Researcher: The target is a YprB ribonuclease H-like domain-containing protein from the Parcubacteria group: MNKIVFDIETKNSFADVGRGDITKLDISLLVIYNYTTDSYQSFVEEEFKDLWPILEKADLLIGFNSDFFDIPILNKYYPGDLTKIKSVDLLKEIKKSYGKMLPLDLLAAGTLGINKSGHGLEALRWWREGQIDKIRAYCQQDVKITKDLYDFALTNGYLQYKVLNDVQKIPLDTASWEQKVDSGINLTMPW

The starting design is a 65-residue minibinder: MSEYEIKFAALLEQYKATEDEDLKQVLILQAFDVVNDADDTGNPEYDDFLVDAMFTMIDYGILGH

Co-folded model of the target and the binder:
């Protein structure tokens, strides 16, 4: 199974472009983790031509809030339809099972023992200043956290979030996550 | 402005004003609780707030970006 974890950073913010049209945001950098190669790669817009073959072979896309945010924005650049690829959005899975959305930072702290720092406003400044390496490091940290949360949930059947010393378990139903999508129109149909 | 919008805005201002990482985590959870409470109503009058709050949290790197 070809699994890809991914995350994007943007050149601009909703405060800059106005709310209501997510496709007005422009990608500064995208990072993937590829389970098949056990490696990270980053892509700026000029390199997306090298990204498309990787995504077209993917059986599963994994992200955090990715169905709402990353996929629609990335599809602006792709001549096909990325929503045809099976997707596990950890935020959607948490809300479906637990009834609430929870932030990535608290999940990283509770599940992985990682204190995530920095936020997207710094990435906007780094883009204006040409500091692509800082954007890459920040984005890759989020991809690694998302990957490690996915692996933990798949193995253990839960995630945890932490606020101060309070840790709460979030049971997750992961049974369908790595089921192959049956592309199955039954091609044996007589008509 | 709804009570959800007022509460969320106040929490975000506190989040921006502090350097205390523990307080930031508490404020983030409280902000998410406001959003979750509004969403749980199922009332479409909050749809614009829910979208705006999600975009705001994305801009600040809170919602995984």
């Amino acid at each position: 199974m070809n699994k890809i974890v991914f995350d994007i950073e943007t050149k601009n913010s909703f405060a800059d472009v106005g709310r209501g049209d997510i496709t007005k945001l422009d990608i500064s950098l995208l990072v993937i983790y590829n389970y098949t190669t056990d490696s990270y790669q980053s892509f700026v817009e000029e390199e997306f031509k090298d990204l498309w073959p990787i995504l077209e072979k993917a059986d599963l896309l994994i992200g955090f809030n990715s169905d709402f945010f990353d996929i629609p924005i990335l599809n602006k650049y792709y001549p096909g339809d990325l929503t045809k690829i099976k997707s596990v959005d950890l935020l959607k899975e948490i809300k479906k099972s637990y009834g609430k959305m929870l932030p990535l930072d608290l999940l990283a702290a509770g599940t992985l023992g990682i204190n995530k720092s920095g936020h997207g406003l710094e990435a906007l400044r780094w883009w204006r200043e040409g500091q692509i390496d800082k954007i890459r490091a920040y984005c890759q940290q989020d991809v690694k956290i998302t990957k490690d949360l996915y692996d933990f949930a798949l193995t253990n059947g839960y995630l945890q979030y932490k606020v101060l010393n309070d840790v709460q378990k979030i049971p997750l139903d992961t049974a369908s996550w790595e089921q192959k999508v049956d592309s199955g129109i039954n091609l044996t149909m007589p008509w | 402005m709804s009570e959800y919008e007022i509460k969320f805005a106040a929490l975000l201002e506190q989040y921006k004003a502090t350097e205390d990482e523990d307080l930031k985590q508490v404020l983030i959870l409280q902000a998410f609780d406001v959003v979750n409470d509004a969403d749980d109503t199922g009332n479409p009058e909050y749809d614009d707030f829910l979208v705006d709050a999600m975009f705001t949290m994305i801009d600040y790197g809170i919602l995984g970006h």

How does it sit?

Modeller: The structures and binding changes here are all predictions, not measurements. The binder's second helix lies along target residues K100 to L106 and reaches Y161, V163 and L164. Its third helix meets the target's F14, R19, F68 and F69, and its tail touches N65, L91 and Y138. Each step makes mutations in the reference, the best binder so far.

Researcher: Could F to D at position 32, with D to F at position 59, boost affinity?

Modeller: No, the prediction is reduced binding. Binder D32 hardly reaches target M101, L102 and P103, which the ring rested on. Binder F59 finds new packing but lacks the aspartate's hydrogen bonds to the target backbone at F14 and A15. Either loss could matter.

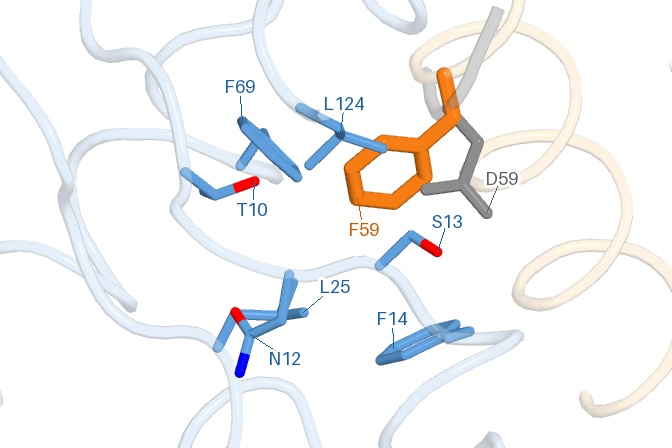
D to F at position 59 near target S13, F14 and F69, with the old side chain gray, the new orange and the target blue. These views use one predicted model apiece and draw its polar contacts as dashes; the text counts only contacts that most of the models share.

Researcher: With N to Y at position 36 and L to H at position 63, does the binder retain less affinity?

Modeller: Yes, less is predicted. Binder Y36 keeps the hydrogen bond to target M101's backbone. Binder H63 trades target N65 and L91 for M101, so the more polar side chain may be a poor partner for L91.

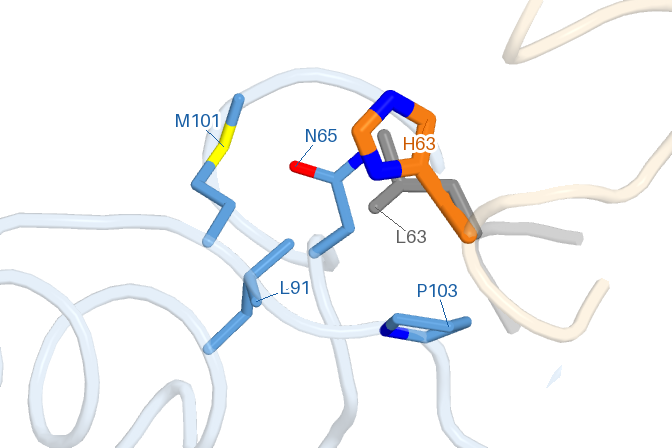
L to H at position 63, with target N65, L91 and M101.

Researcher: Do D to W at position 59 and H to Y at position 65 help or hurt?

Modeller: They hurt predicted binding. Tryptophan also forfeits the aspartate's backbone bonds. The binder's last residue leaves its site among target D7, D70, F69 and Y138, and only grazes D105 and K116.

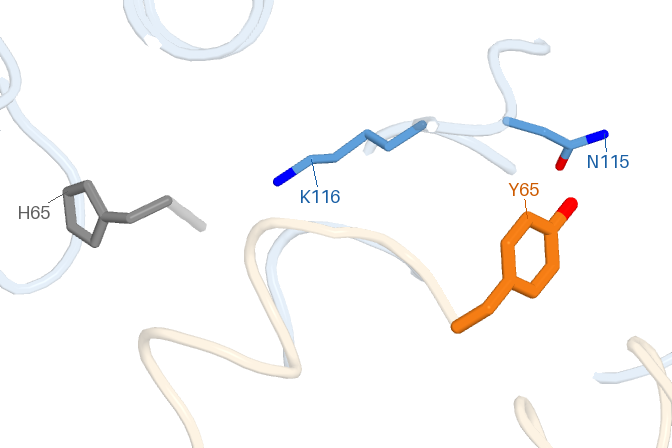
H to Y at position 65 near target N115 and K116, with the old binder laid onto the new pose.

Researcher: Is the binder stronger or weaker with F to Y at position 32 and D to N at position 52?

Modeller: Neither, it is modelled about on par. Tyrosine covers the same target stretch, M101 to P103. Neutral asparagine gives up the salt bridge to target R19, which suggests that bridge is dispensable.

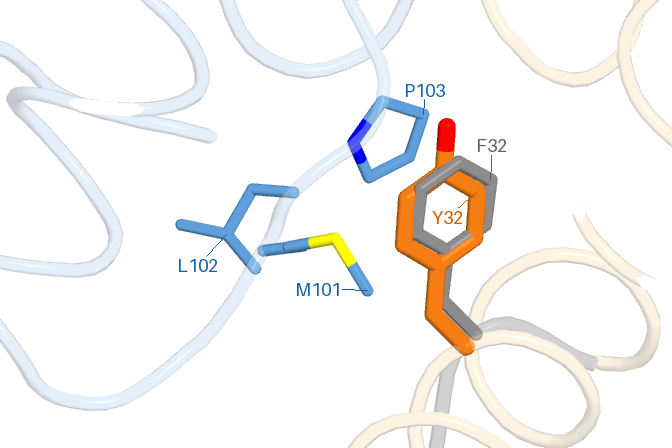
F to Y at position 32, with target M101, L102 and P103.

Researcher: Should I expect L to V at position 29 and D to E at position 39 to change binding?

Modeller: Expect it to stay about intact. The shorter valine loses target L106 and Y161 but still touches V163. Glutamate keeps the negative charge and the salt bridge to target K95.

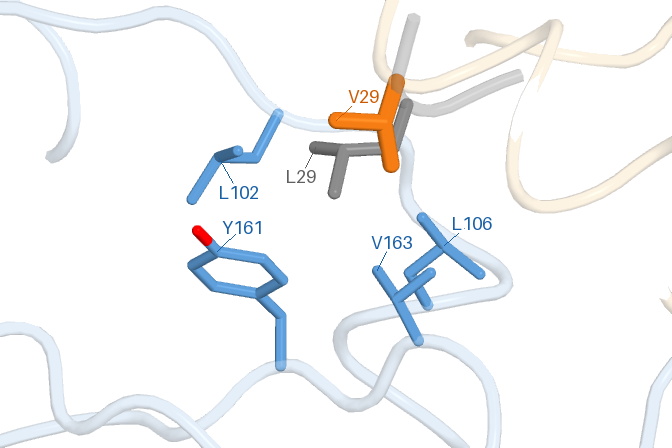
L to V at position 29, with target L106, Y161 and V163.

Researcher: Is T to V at position 56, with H to Q at position 65, an upgrade?

Modeller: No, a predicted sidegrade. Valine has no hydroxyl to bond with target R19. Glutamine stays in the histidine's site, keeping target F69 and Y138 and hydrogen-bonding to T10 instead of D7 and D70.

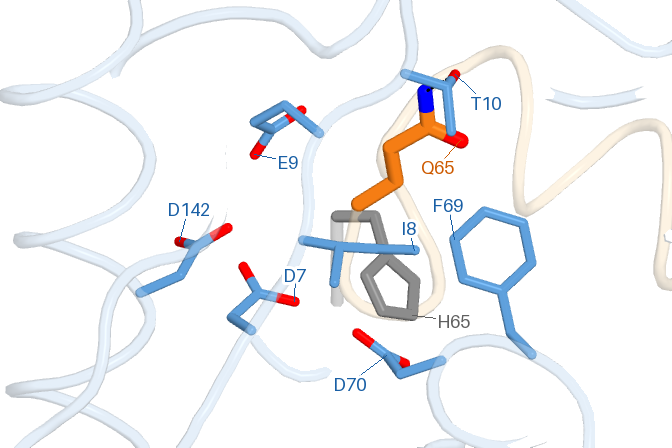
H to Q at position 65, with target D7, T10, F69 and D70.

Researcher: Could L to T at position 29 and L to M at position 63 boost binding?

Modeller: No, it is computed to stay roughly level. Threonine, shaped like valine, likewise keeps only target V163. Methionine loses target N65 but preserves the hydrophobic contact with L91.

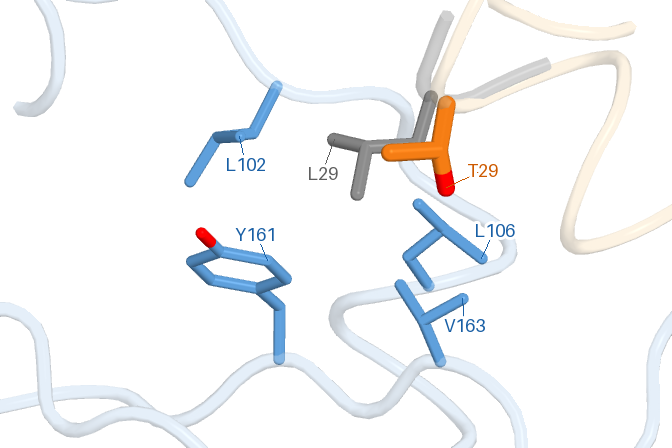
L to T at position 29, with target L106, Y161 and V163.

Researcher: Does Q to A at position 25, with F to Y at position 55, leave less affinity?

Modeller: No, more is predicted, and this becomes the reference. Alanine largely withdraws from target L106, while tyrosine packs on target F14, R19 and F68 as phenylalanine did. These contacts don't explain the gain or show which mutation supplies it.

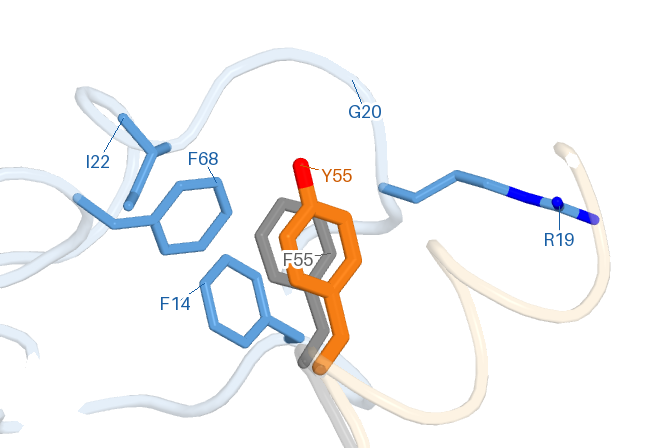
F to Y at position 55, with target F14, R19 and F68.

Researcher: Do V to F at position 26 and L to N at position 63 help or hurt?

Modeller: They hurt, by the prediction. Binder F26 keeps target V163 but loses L164. Binder N63 only brushes target L91 and its neighbours, again hinting that this largely nonpolar spot disfavors polar side chains.

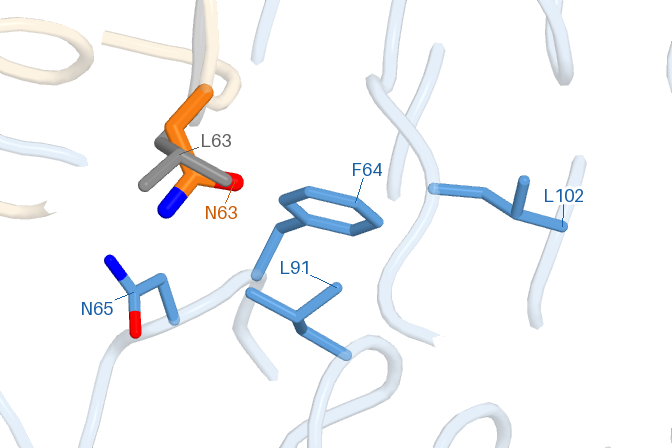
L to N at position 63, with target F64, N65, L91 and L102.

Researcher: Is the binder stronger or weaker with D to N at position 22 and Y to P at position 55?

Modeller: Weaker, as modelled. Binder N22 still touches target L164. Proline loses target F68 and, having no backbone NH, may strain the binder's third helix.

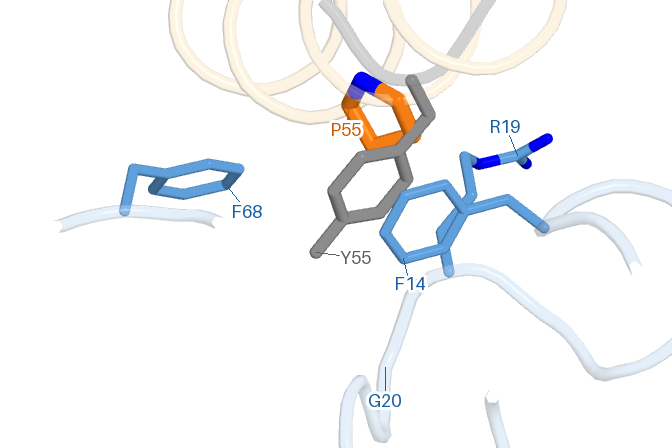
Y to P at position 55, with target F14, R19 and F68.

Researcher: Should I expect I to E at position 28 and F to E at position 32 to change binding?

Modeller: Yes, for the better in the prediction, and both carry forward. The mutated residues' contacts don't explain it: binder E28 leaves target P103 and sits near the like-charged D105, and binder E32 keeps M101 and P103 but loses L102. Other gains may contribute. Binder D33 forms a salt bridge with target K100, and binder I62 packs on target P103 and makes a backbone-to-backbone hydrogen bond with L104. Those also appear in earlier variants predicted to be weaker, though, so they guarantee nothing.

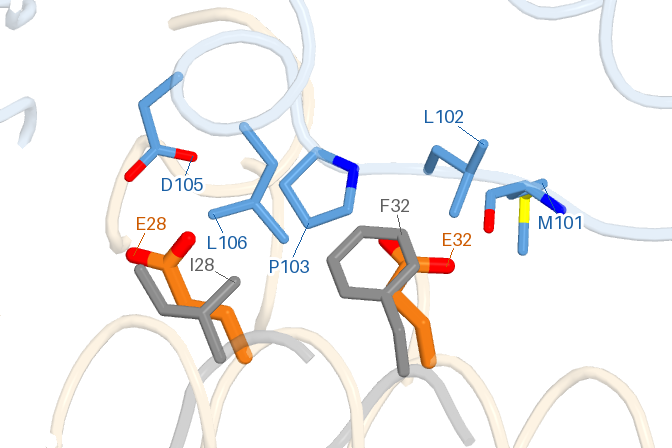
I to E at position 28 and F to E at position 32, with target M101, P103 and D105.

Researcher: Is L to A at position 29, with Y to N at position 60, an upgrade?

Modeller: No, a large predicted downgrade. Alanine barely reaches even target V163, which valine and threonine held. Asparagine all but loses target L121, and binder I62's backbone bond goes. Stripping hydrophobic packing from both helices plausibly adds up.

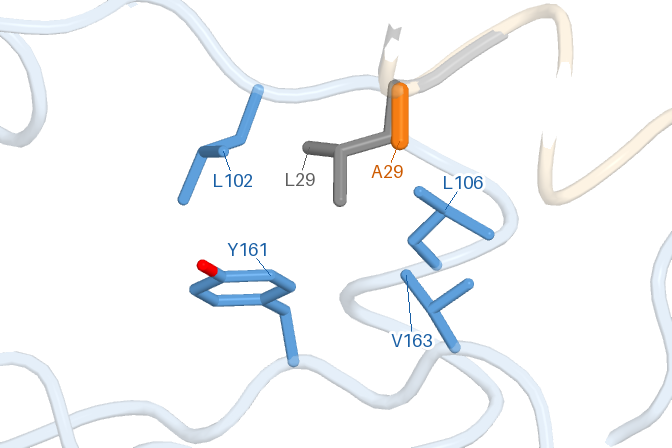
L to A at position 29, with target L106, Y161 and V163.

Researcher: Could D to S at position 33 and N to V at position 36 boost binding?

Modeller: No, predicted binding falls sharply. Serine loses the salt bridge to target K100. Valine scarcely touches K100 and cannot hydrogen-bond through its side chain to target M101. Binder E32 takes over that bond, apparently without making up the loss, and I62's backbone bond disappears.

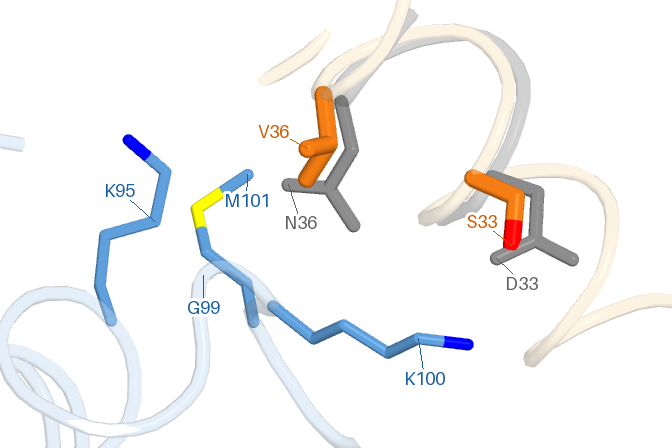
D to S at position 33 and N to V at position 36, with target K95, K100 and M101.

Researcher: With L to E at position 29 and Y to M at position 55, is less affinity retained?

Modeller: Yes, less is expected. Methionine keeps the tyrosine's partners. Glutamate hydrogen-bonds to target Y161 but loses L106 and puts a charge against nonpolar V163, a possible cost. Binder I62 also loses its contacts.

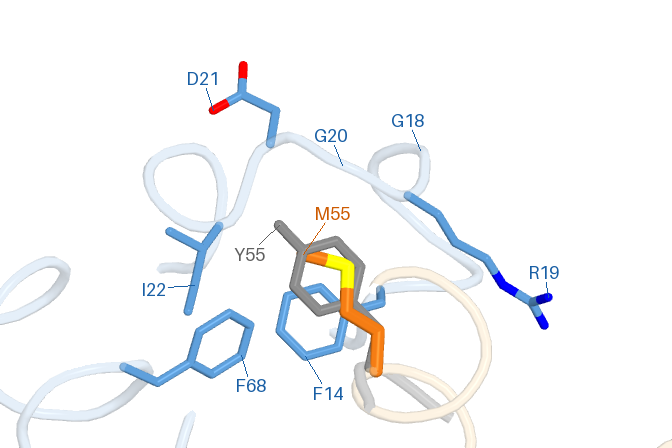
Y to M at position 55, with target F14, R19, G20 and F68.

Researcher: Do D to Y at position 52 and Y to Q at position 55 help or hurt?

Modeller: Neither, predicted binding is about the same. Binder Y52 packs on target R19 without a salt bridge. Binder Q55 loses target F68 but keeps F14 and R19 and hydrogen-bonds to G20's backbone. A ring at 55 seems optional in this pairing, and even losing binder I62's contacts is tolerated.

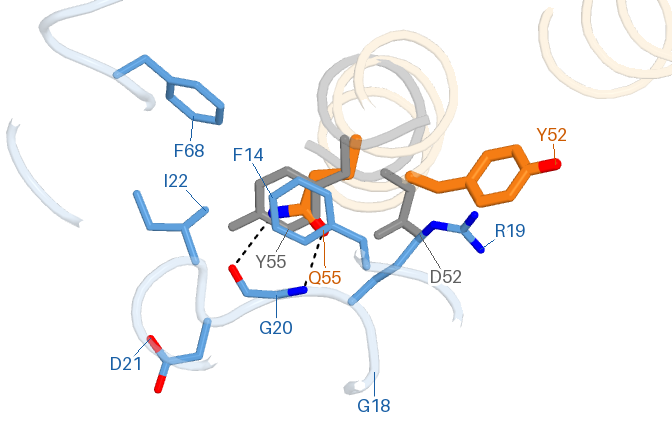
D to Y at position 52 and Y to Q at position 55, with target F14, R19, G20 and F68.

Researcher: Is the binder stronger or weaker with E to D at position 28 and Y to R at position 55?

Modeller: Much weaker in the model. Binder D28 remains near target D105. Arginine bonds to target G20 as glutamine did, but loses packing on both R19 and F68, and its positive charge may be unwelcome near R19.

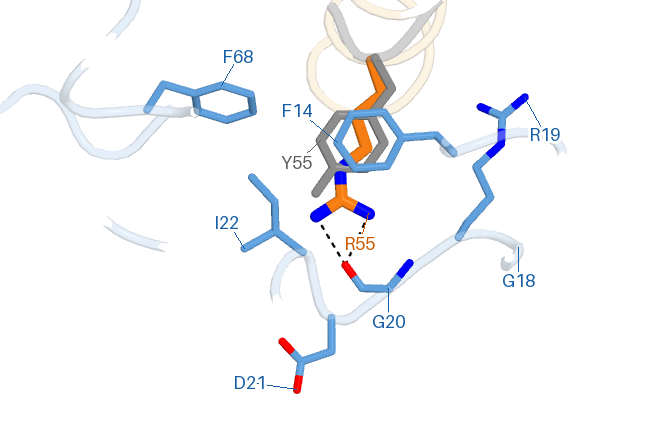
Y to R at position 55, with target F14, R19, G20 and F68.

Researcher: Should I expect E to K at position 28 and H to D at position 65 to change binding?

Modeller: Yes, for the worse, as computed. Lysine gains a salt bridge to target D105 and packing on P103. But binder D65 loses target I8, F69 and Y138 and faces the like-charged E9. That acidic site probably rejects aspartate, masking any benefit from lysine.

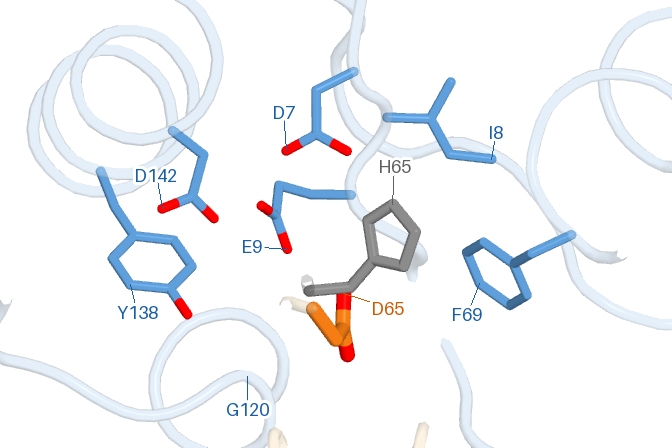
H to D at position 65, with target D7, E9, F69 and Y138.

Researcher: Is N to S at position 36, with L to F at position 63, an upgrade?

Modeller: Yes, a predicted upgrade, making it the reference. Binder S36 keeps target K100, while binder E32 takes over the hydrogen bond to M101's backbone. Beyond the leucine's partners, target L91 and M101, binder F63 reaches F64, N65, L102 and P103. Filling that pocket is a plausible cause, though serine's share is unknown.

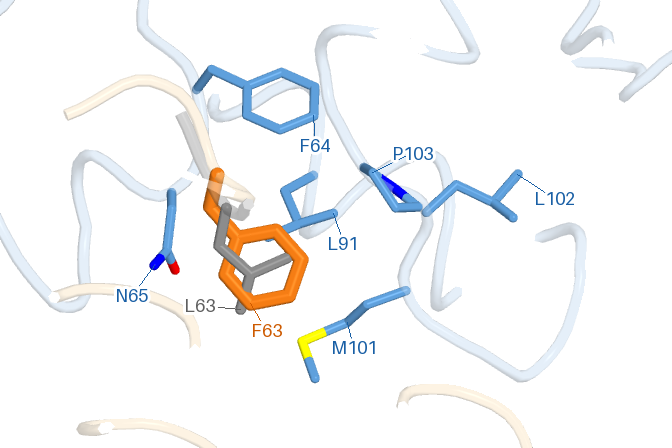
L to F at position 63, with target F64, N65, L91, M101, L102 and P103.

Researcher: Which design is best overall?

Modeller: That one, which carries A25, E28, E32, S36, Y55 and F63. It has a confidently modelled interface and is predicted to bind far better than the start: MSEYEIKFAALLEQYKATEDEDLKAVLELQAEDVVSDADDTGNPEYDDFLVDAMYTMIDYGIFGH

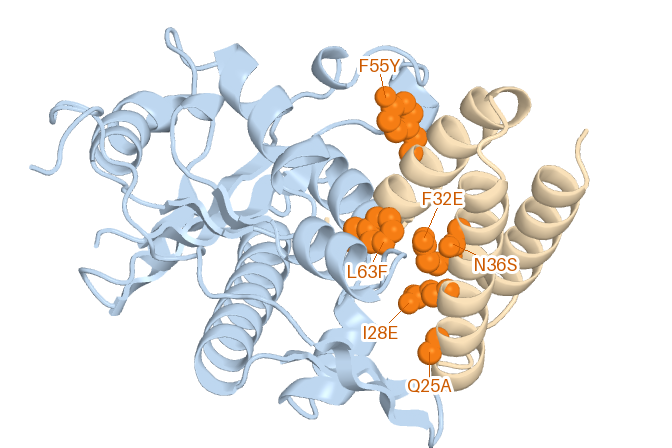
The final complex, with the target pale blue, the binder pale orange and side chains changed from the start as orange spheres.

Researcher: What does this target want from a binder?

Modeller: Mutations come in pairs, so single-position preferences are inferences. The predictions favor a large hydrophobic residue at binder position 63, especially phenylalanine, against target L91 and M101 to P103. They favor leucine at 29, or at least valine or threonine, on target V163. Around target F14, F68 and F69, they favor keeping binder I58 and tyrosine at 55, with Y60 on target L121.

Among the binder's polar residues, they favor D59 for the target backbone at F14 and A15, E32 for M101's backbone, acids at 33 and 39 for K100 and K95, and histidine or glutamine at 65. Positions 52 and 56 look tolerant.

They disfavor aromatics at 59, histidine or asparagine at 63, proline or arginine at 55, alanine or glutamate at 29, tyrosine or aspartate at 65, and losing binder D33 and the polar side chain at 36 together.